Designing an antibody Fv against a putative pterin-4-alpha-carbinolamine dehydratase

The target is a bacterial putative pterin-4-alpha-carbinolamine dehydratase: MDLLKKKCVPCEGGMPPLNRADAQDYLDEVPSWTLDKDAKRISKEFKFKDFIGAINFVERVADLAEMEGHHPDIHVYYNKVVLELSTHAIGGLSENDFILAAKIDASK

The starting Fv, with its heavy chain (HC) and light chain (LC) each numbered sequentially: VH: QITLKESGPTLVKPTQTLTLTCTFSGFSLSTFAEKISWIRQPPGKALEWLALIGYSGRKRNNPSLKSRLTVTKDTSKNQVVLTMTNMDPVDTATYYCARTLTGQYFDYWGQGTLVTVSS VL: DIQMTQSPSSLSTSVGDRVTITCRASQGISSDLAWYQQKPGKAPKLLIYEASKLESGVASRFSGSGSGTDFTFTISSLQPEDVATYFCQQSYQYPLTFGQGTKLEIK

Backbone model:
């Protein structure tokens, strides 16, 4: 998977977000993630045996996000973690969102 | 210069399988952004996008024809192949291959090949 | 699927006239629209992408505008070589879909 070999790069302001067709093409590389209705965000739920497992996962995601300079929204519900990815600077999805999604999947 | 050319049979009987080859030059399917699409046009009618294939082998088929279409590639030959099963007279059309870039527009087209389906 | 409806279906006008063709999408497609010219017996030729961006090598008399659902293609001064059928195509989502075309003739 070529996404795992890529590194997130800062998005320039004024760059257009990926359109739905582009986002769908990227989503094929991370098929377990869900694209929202407006093609502005992707999300995935991760389930764990217990709370500590969920928190350990959140810590691994945080380390990865800091290394890449690109950060998900993280929602913790006891033994479940929902991650949401978007690129705020452009108001939608960029390649960075899919790079990070792929790396998160590989880290679990 | 960038060129694409469609080749294959021009006459097919109903129920037979159509196989068309797109041979291209001046570029390769070497980046995520580059794709080849198949598009058809029945005589006097609108264009219909059929399928695409990208450098990683990623494929998209038009859902209306999904079970009938297979698209494959041979990157060593700069070729993309469309296979369409169970041909019917309504499938009579000119078939084009076209380069498809990020943003999903078609900047270079082959000349097209007319495929007639009749008994 | 996103339906693309063009208007008019045909148009006959004089050399030098301004030509306007419209395209309406059945749902919002942002600016993800292209315009193609097709002469009889030939493959389509890309004229405009991203609603308003002129493809390299295309004459400046061709232009496009619009966003969302309503798009316009304009030839500022019709030339004899512009006799063709013109198509819009949405690139926003799969399946990629085309308008039915507008046949342009000279009177």
């Amino acid at each position: 998977m070529d996404l795992l070999k890529k590194k997130c790069v800062p998005c320039e302001g004024g760059m257009p977000p990926l359109n739905r067709a582009d986002a769908q093409d990227y989503l094929d590389e991370v098929p377990s993630w869900t694209l929202d209705k407006d093609a502005k965000r992707i999300s995935k739920e991760f389930k764990f045996k217990d709370f500590i497992g969920a928190i350990n996962f959140v810590e691994r995601v945080a380390d990865l996000a800091e290394m890449e300079g690109h950060h998900p929204d993280i929602h913790v519900y006891y033994n479940k973690v929902v991650l949401e990815l978007s690129t705020h600077a452009i108001g939608g999805l960029s390649e960075n969102d899919f790079i990070l999604a792929a790396k998160i999947d590989a880290s679990k | 210069q960038i060129t694409l050319k469609e080749s294959g049979p021009t006459l097919v009987k109903p129920t037979q399988t159509l196989t068309l080859t797109c041979t291209f030059s001046g570029f390769s399917l070497s980046t995520f952004a580059e794709k080849i699409s198949w598009i058809r046009q029945p005589p006097g009618k609108a264009l219909e996008w059929l399928a695409l294939i990208g450098y990683s082998g990623r494929k998209r088929n038009n859902p209306s024809l999904k079970s009938r279409l297979t698209v494959t590639k041979d990157t060593s030959k700069n070729q993309v192949v469309l296979t369409m099963t169970n041909m019917d007279p309504v499938d009579t059309a000119t078939y084009y291959c076209a380069r498809t870039l990020t943003g999903q527009y078609f900047d270079y087209w082959g000349q097209g090949t007319l495929v007639t389906v009749s008994s | 699927d996103i339906q693309m409806t063009q208007s008019p279906s045909s148009l006959s006008t004089s050399v030098g006239d301004r030509v306007t063709i419209t395209c309406r999408a059945s749902q919002g497609i942002s600016s993800d629209l292209a315009w193609y010219q097709q002469k009889p017996g030939k493959a389509p030729k890309l004229l405009i992408y991203e609603a308003s961006k002129l493809e390299s090598g295309v004459a400046s008399r061709f232009s496009g505008s619009g966003s969302g659902t309503d798009f316009t293609f304009t030839i500022s001064s019709l030339q004899p070589e512009d006799v063709a059928t013109y198509f819009c195509q949405q690139s926003y989502q799969y399946p990629l879909t085309f308008g039915q075309g507008t046949k342009l003739e000279i009177k």

All structures and binding changes described here are computational predictions, not experimental observations.

The first design makes the mutations HC K35R/R58F, and it is predicted to be a worse binder than the starting Fv. One exchanges positive side chains in CDR-H1, and the other replaces a positive charge in CDR-H2 with an aromatic ring. Neither Fv can be placed on the target with confidence, so contacts cannot explain the decline. The starting Fv remains the working design.

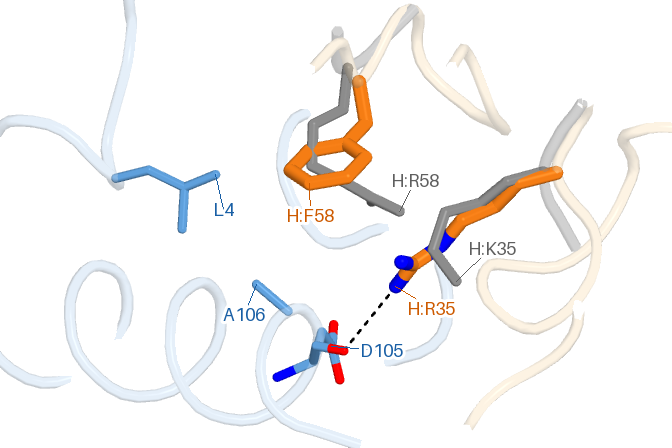
HC K35R/R58F near target L4, D105 and A106, with the old binder laid onto the new pose, old side chains in gray, new ones in orange and target residues in blue. These views use one predicted model apiece and draw its polar contacts as dashes; the description keeps to bonds found in a majority of the models.

Predicted affinity after LC S91T/Y92W, in CDR-L3, stands above that of the working design. The Fv now has a well-defined position, where a target loop leads into a helix. LC T91 forms a backbone hydrogen bond with target N19. LC W92 rests against target N19 and R20, and its main chain hydrogen-bonds to that of target R20 and A21. The larger tryptophan ring plausibly helps seat CDR-L3, although this comparison cannot divide the credit. Both mutations are carried forward.

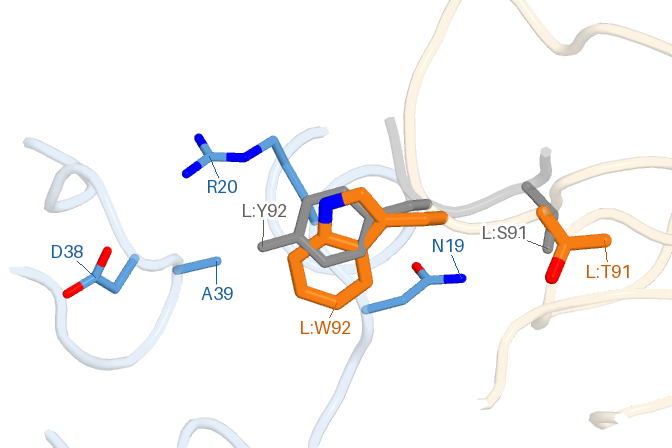
LC S91T/Y92W with target N19, R20, D38 and A39.

With HC R58I/LC Y94W, computed affinity probably sinks far below that of the working design. Before the change, HC R58 forms salt bridges with target D28 and E29 and a hydrogen bond to the backbone of target D25. LC Y94, in CDR-L3, lies against target A21 and D25 and hydrogen-bonds to the latter. Isoleucine has no charge, and tryptophan is bulkier than tyrosine and lacks its hydroxyl. Either might disturb the fit, but the variant has no reliable pose to inspect, and it is dropped.

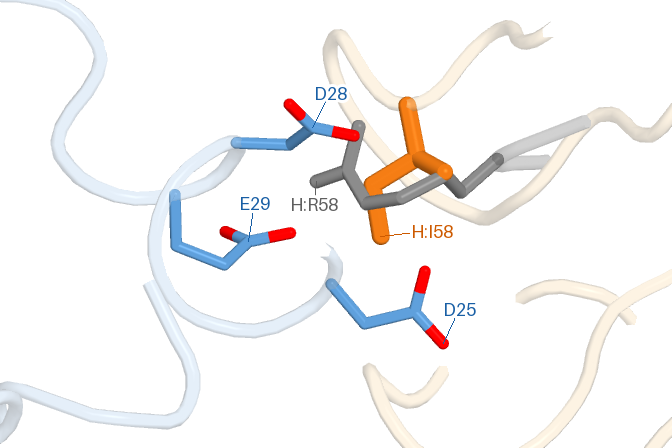
HC R58I with target D25, D28 and E29.

If HC Y55F/LC Y94F is made, binding is expected to be much poorer. Each mutation removes a tyrosine hydroxyl, and the placement of the Fv again becomes uncertain. HC Y55, in CDR-H2, has no consistent target contact at this stage, whereas LC Y94 has its hydrogen bond to target D25. That makes the light-chain change the likelier cause. Neither is kept.

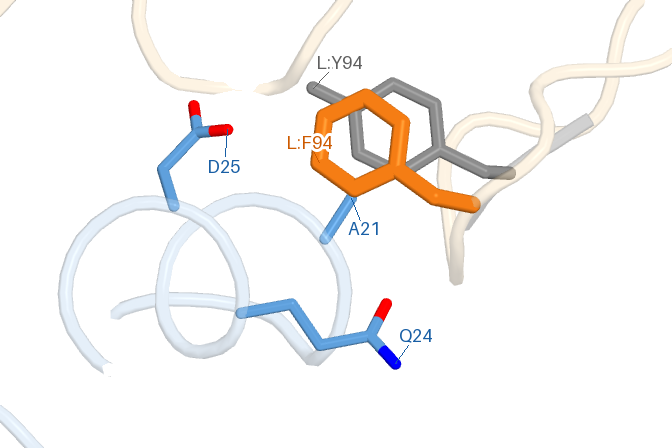
LC Y94F with target A21, Q24 and D25.

The HC G103K/LC Y94N design is modelled as a far worse binder than the working design. HC G103, in CDR-H3, makes a backbone hydrogen bond with target D22, and a lysine may crowd such a close approach. Asparagine at LC 94 is polar but probably too short to replace tyrosine against target A21 and D25. With no dependable pose for the variant, both explanations are tentative, and the working design stays as it is.

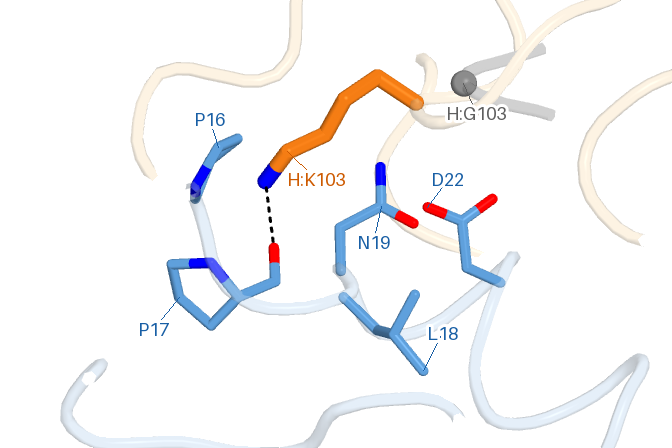
HC G103K with target P16, L18, N19 and D22.

After HC T102L/LC Q93D, computed affinity stands above that of the working design. In CDR-H3, HC T102 only grazes target D22, while the larger leucine packs against it. In CDR-L3, LC D93 keeps the glutamine's contact with target R20 and adds a salt bridge to it, along with a hydrogen bond to target Q24.

Nearby, HC G103 gains a backbone hydrogen bond with target N19 as HC Q104 loses its own bond to that residue, and LC W92 gains contact with target D38. Closer packing and a negative partner for the arginine could both contribute. The pair joins the working design.

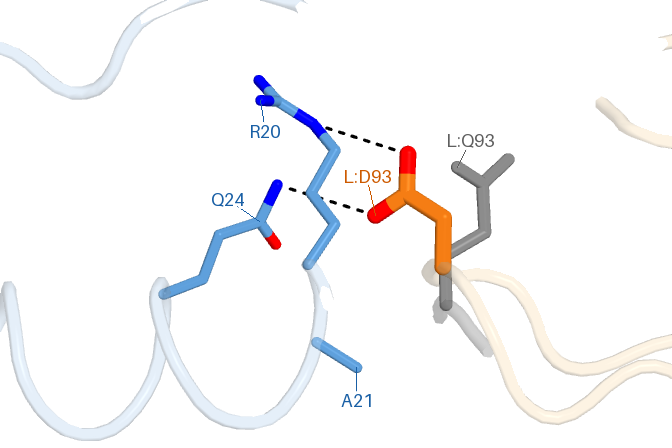
LC Q93D with target R20, A21 and Q24.

The HC Q104G/LC W92Y design's predicted affinity probably falls below that of the working design. HC Q104, in CDR-H3, touches target A21 and hydrogen-bonds to target D22 and D25, whereas glycine only brushes target N19 and D22. Tyrosine at LC 92 keeps the main-chain hydrogen bonds and the contact with target R20, but gives up packing against target N19, D38 and A39. The salt bridge from HC R58 to target D28 also disappears. These losses cannot be weighed separately here, and the design is set aside.

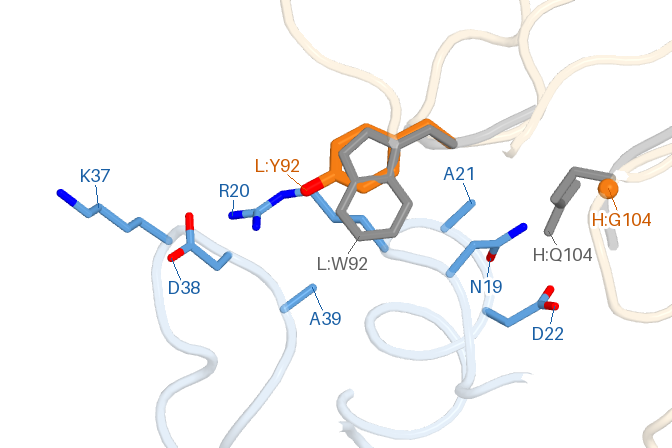
HC Q104G/LC W92Y with target N19, R20, A21, D22, D38 and A39.

If LC Y94F is made alone, modelled binding is likely to be far poorer. Phenylalanine still lies against target A21 and D25 and even touches target Q24, while LC D32 gains contact with target N19. What is missing is the hydrogen bond to target D25. Because the mutation removes only the hydroxyl, this is good evidence that the bond matters more than the added packing. It may also account for much of the decline in the earlier designs that replace LC Y94. The tyrosine stays.

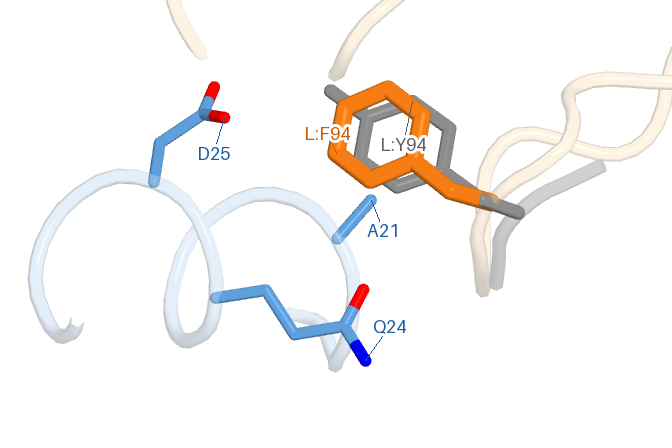
LC Y94F beside target A21, Q24 and D25.

On its own, LC W92Y is predicted to give a much worse binder than the working design. The main-chain bonds to target R20 and A21 survive, but the smaller ring again loses target N19, D38 and A39. Elsewhere, LC D32 picks up contact with target N19, and HC R58 stops packing against target D25. Tryptophan seems to suit this spot because its broad ring spans the start of the helix and the neighboring loops, and it is retained. The decline is milder when HC Q104G accompanies this mutation, so that earlier design does not show that HC Q104 is needed.

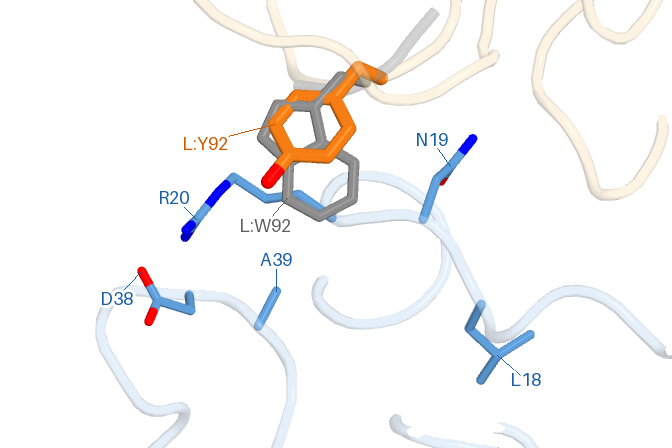
LC W92Y with target N19, R20, D38 and A39.

Expected affinity after HC F32M/LC T91Y stands far below that of the working design. HC F32, in CDR-H1, sits against target M1, D25 and Y26, and methionine trades the contact with target M1 for one with target E29. LC Y91 keeps the backbone hydrogen bond with target N19, but HC G103 loses its bond there and LC W92 loses target D38. HC K35 gains some packing against target D25. A flexible methionine may replace the flat ring poorly, or the bulky tyrosine may displace its neighbors. Neither mutation is carried forward.

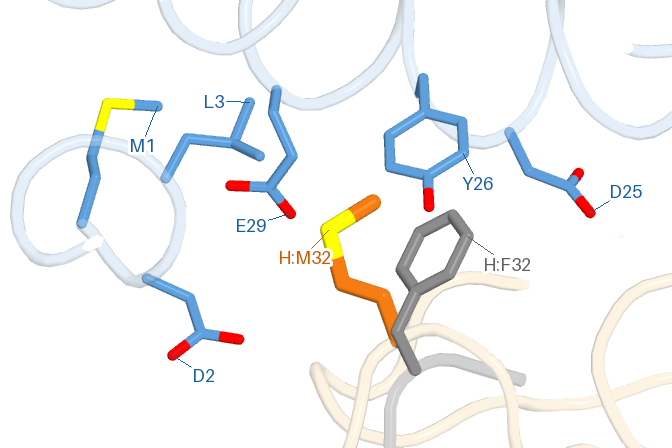
HC F32M with target M1, D25, Y26 and E29.

With HC R58H/LC D93E, modelled affinity probably drops far below that of the working design. Histidine still touches target D25 but loses the hydrogen bond to its backbone and the salt bridges to target D28 and E29. LC E93 stays against target R20, yet forms neither the salt bridge to it nor the hydrogen bond to target Q24. Glutamate has the same charge as aspartate, so its extra length may put the carboxylate out of position. Both mutations are discarded.

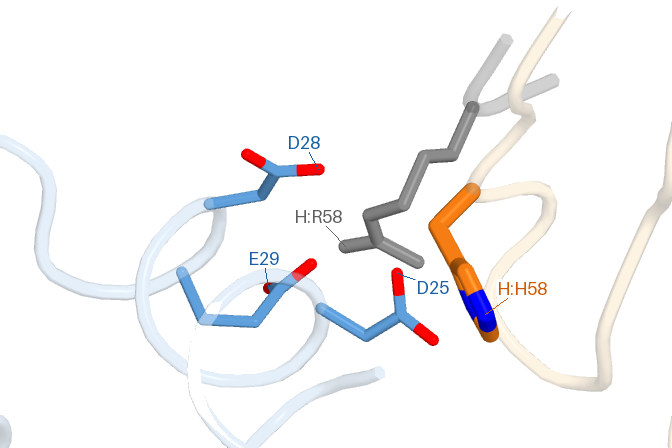
HC R58H with target D25, D28 and E29.

If HC R58L is made, binding is predicted to be better. Leucine keeps only the packing against target D25, giving up the arginine's hydrogen bond and salt bridges, so the contacts do not explain the gain. One possibility is that those polar interactions barely repay the cost of stripping water from arginine and holding it still. Leucine enters the working design. Phenylalanine, isoleucine and histidine each appear here only alongside another mutation, so their own effects are unknown, but LC D93E now looks the likelier source of the preceding decline.

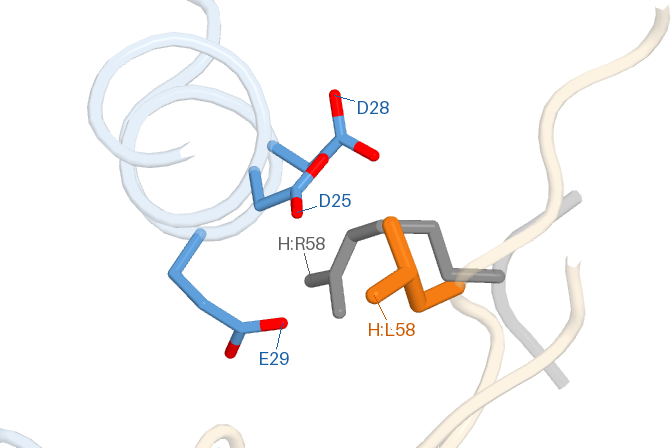
HC R58L with target D25, D28 and E29.

The HC K35R/LC D32N design is computed to be a better binder than the working design. Arginine, like lysine, forms a salt bridge with target D25, and LC 32, in CDR-L1, only skims target N19 either way. The contacts therefore offer no clear reason. Arginine may meet the carboxylate with better geometry, or removing a negative charge may help near an acidic helix. Both mutations are kept. HC K35R also appears in the first design, a reminder that a pair's outcome is no verdict on either member.

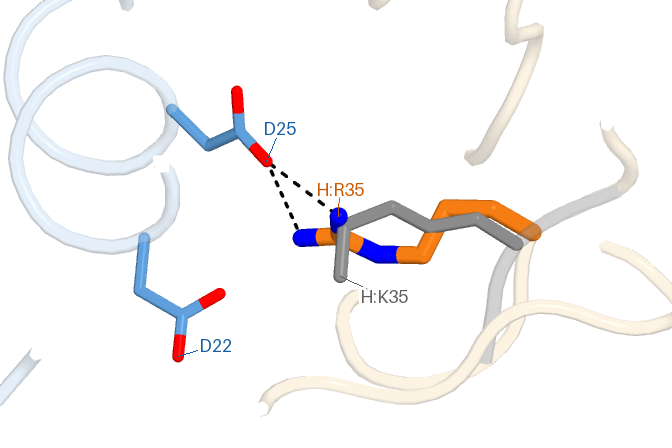
HC K35R with target D22 and D25.

Predicted affinity after HC R60K/LC D93N stands below that of the working design. In CDR-H2, lysine preserves the salt bridges of HC R60 to target D25 and D28, but not its hydrogen bond to the backbone of target Q24. LC N93 still touches target R20 and hydrogen-bonds to target Q24, but a neutral amide cannot form the salt bridge. Either loss could account for the result, and neither mutation is adopted.

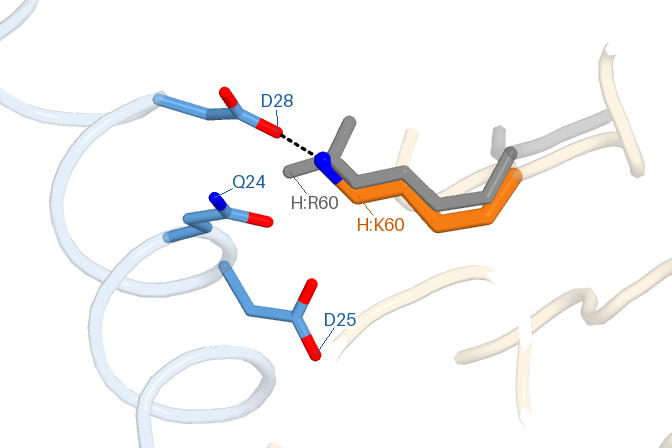
HC R60K with target Q24, D25 and D28.

The HC F32W/LC Y94L design's computed affinity probably sinks far below that of the working design. Tryptophan at HC 32 keeps the contacts with target M1, D25 and Y26. Leucine at LC 94 touches only target A21, losing both packing and hydrogen bonding with target D25. HC R60 and LC D93 also lose their hydrogen bonds to target Q24. Removing the tyrosine is the likelier cause, in line with every other replacement of it, so the effect of HC F32W remains unresolved. The design is dropped.

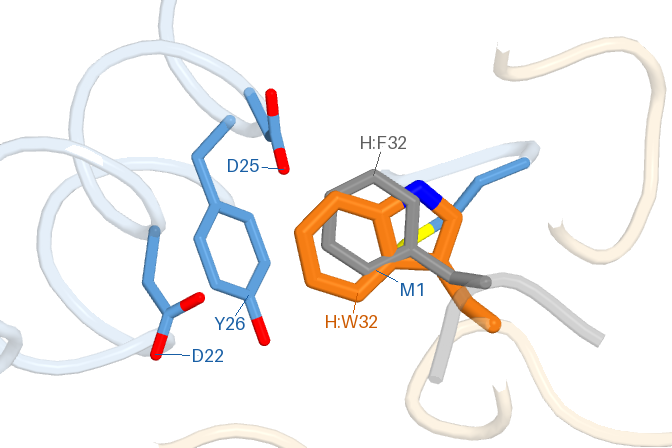
HC F32W with target M1, D22, D25 and Y26.

The best design overall carries HC K35R/R58L/T102L and LC D32N/S91T/Y92W/Q93D. It has a confidently modelled interface and is predicted to bind far better than the starting Fv.

Its sequence is: VH: QITLKESGPTLVKPTQTLTLTCTFSGFSLSTFAERISWIRQPPGKALEWLALIGYSGLKRNNPSLKSRLTVTKDTSKNQVVLTMTNMDPVDTATYYCARTLLGQYFDYWGQGTLVTVSS VL: DIQMTQSPSSLSTSVGDRVTITCRASQGISSNLAWYQQKPGKAPKLLIYEASKLESGVASRFSGSGSGTDFTFTISSLQPEDVATYFCQQTWDYPLTFGQGTKLEIK

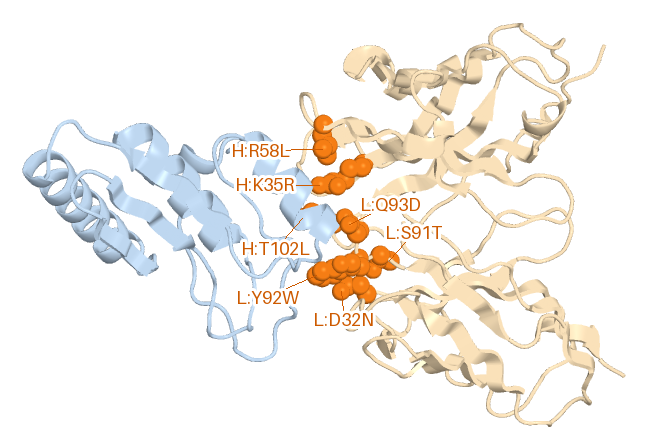
The whole final complex, with the target in pale blue, the binder in pale orange and side chains that differ from the start as orange spheres.

Against this target, the predictions favor a binder that follows the surface from target N19 along the helix to D28, with CDR-L3 providing the best-supported anchors. LC 92 prefers a tryptophan broad enough to reach target D38 and A39, and LC 94 a tyrosine whose hydroxyl can bond to target D25. Between them, a short, negative aspartate at LC 93 appears to suit target R20 and Q24, though that evidence comes from paired mutations.

On the heavy chain, the predictions favor leucine over arginine at HC 58. With less certainty about each residue, they also favor arginines at HC 35 and 60 facing the helix's aspartates, phenylalanine at HC 32 against target M1 and Y26, and HC L102 and G103 close to target D22. A compact LC T91 and a neutral LC N32 sit beside target N19.

The clearest changes to avoid are removing the LC Y94 hydroxyl and shrinking the LC W92 ring. Bulky residues at LC 91 or HC 103, and a longer or uncharged residue at LC 93, are also suspect. Although the helix is acidic, the predictions favor well-placed charges and close packing over simply having as many salt bridges as possible.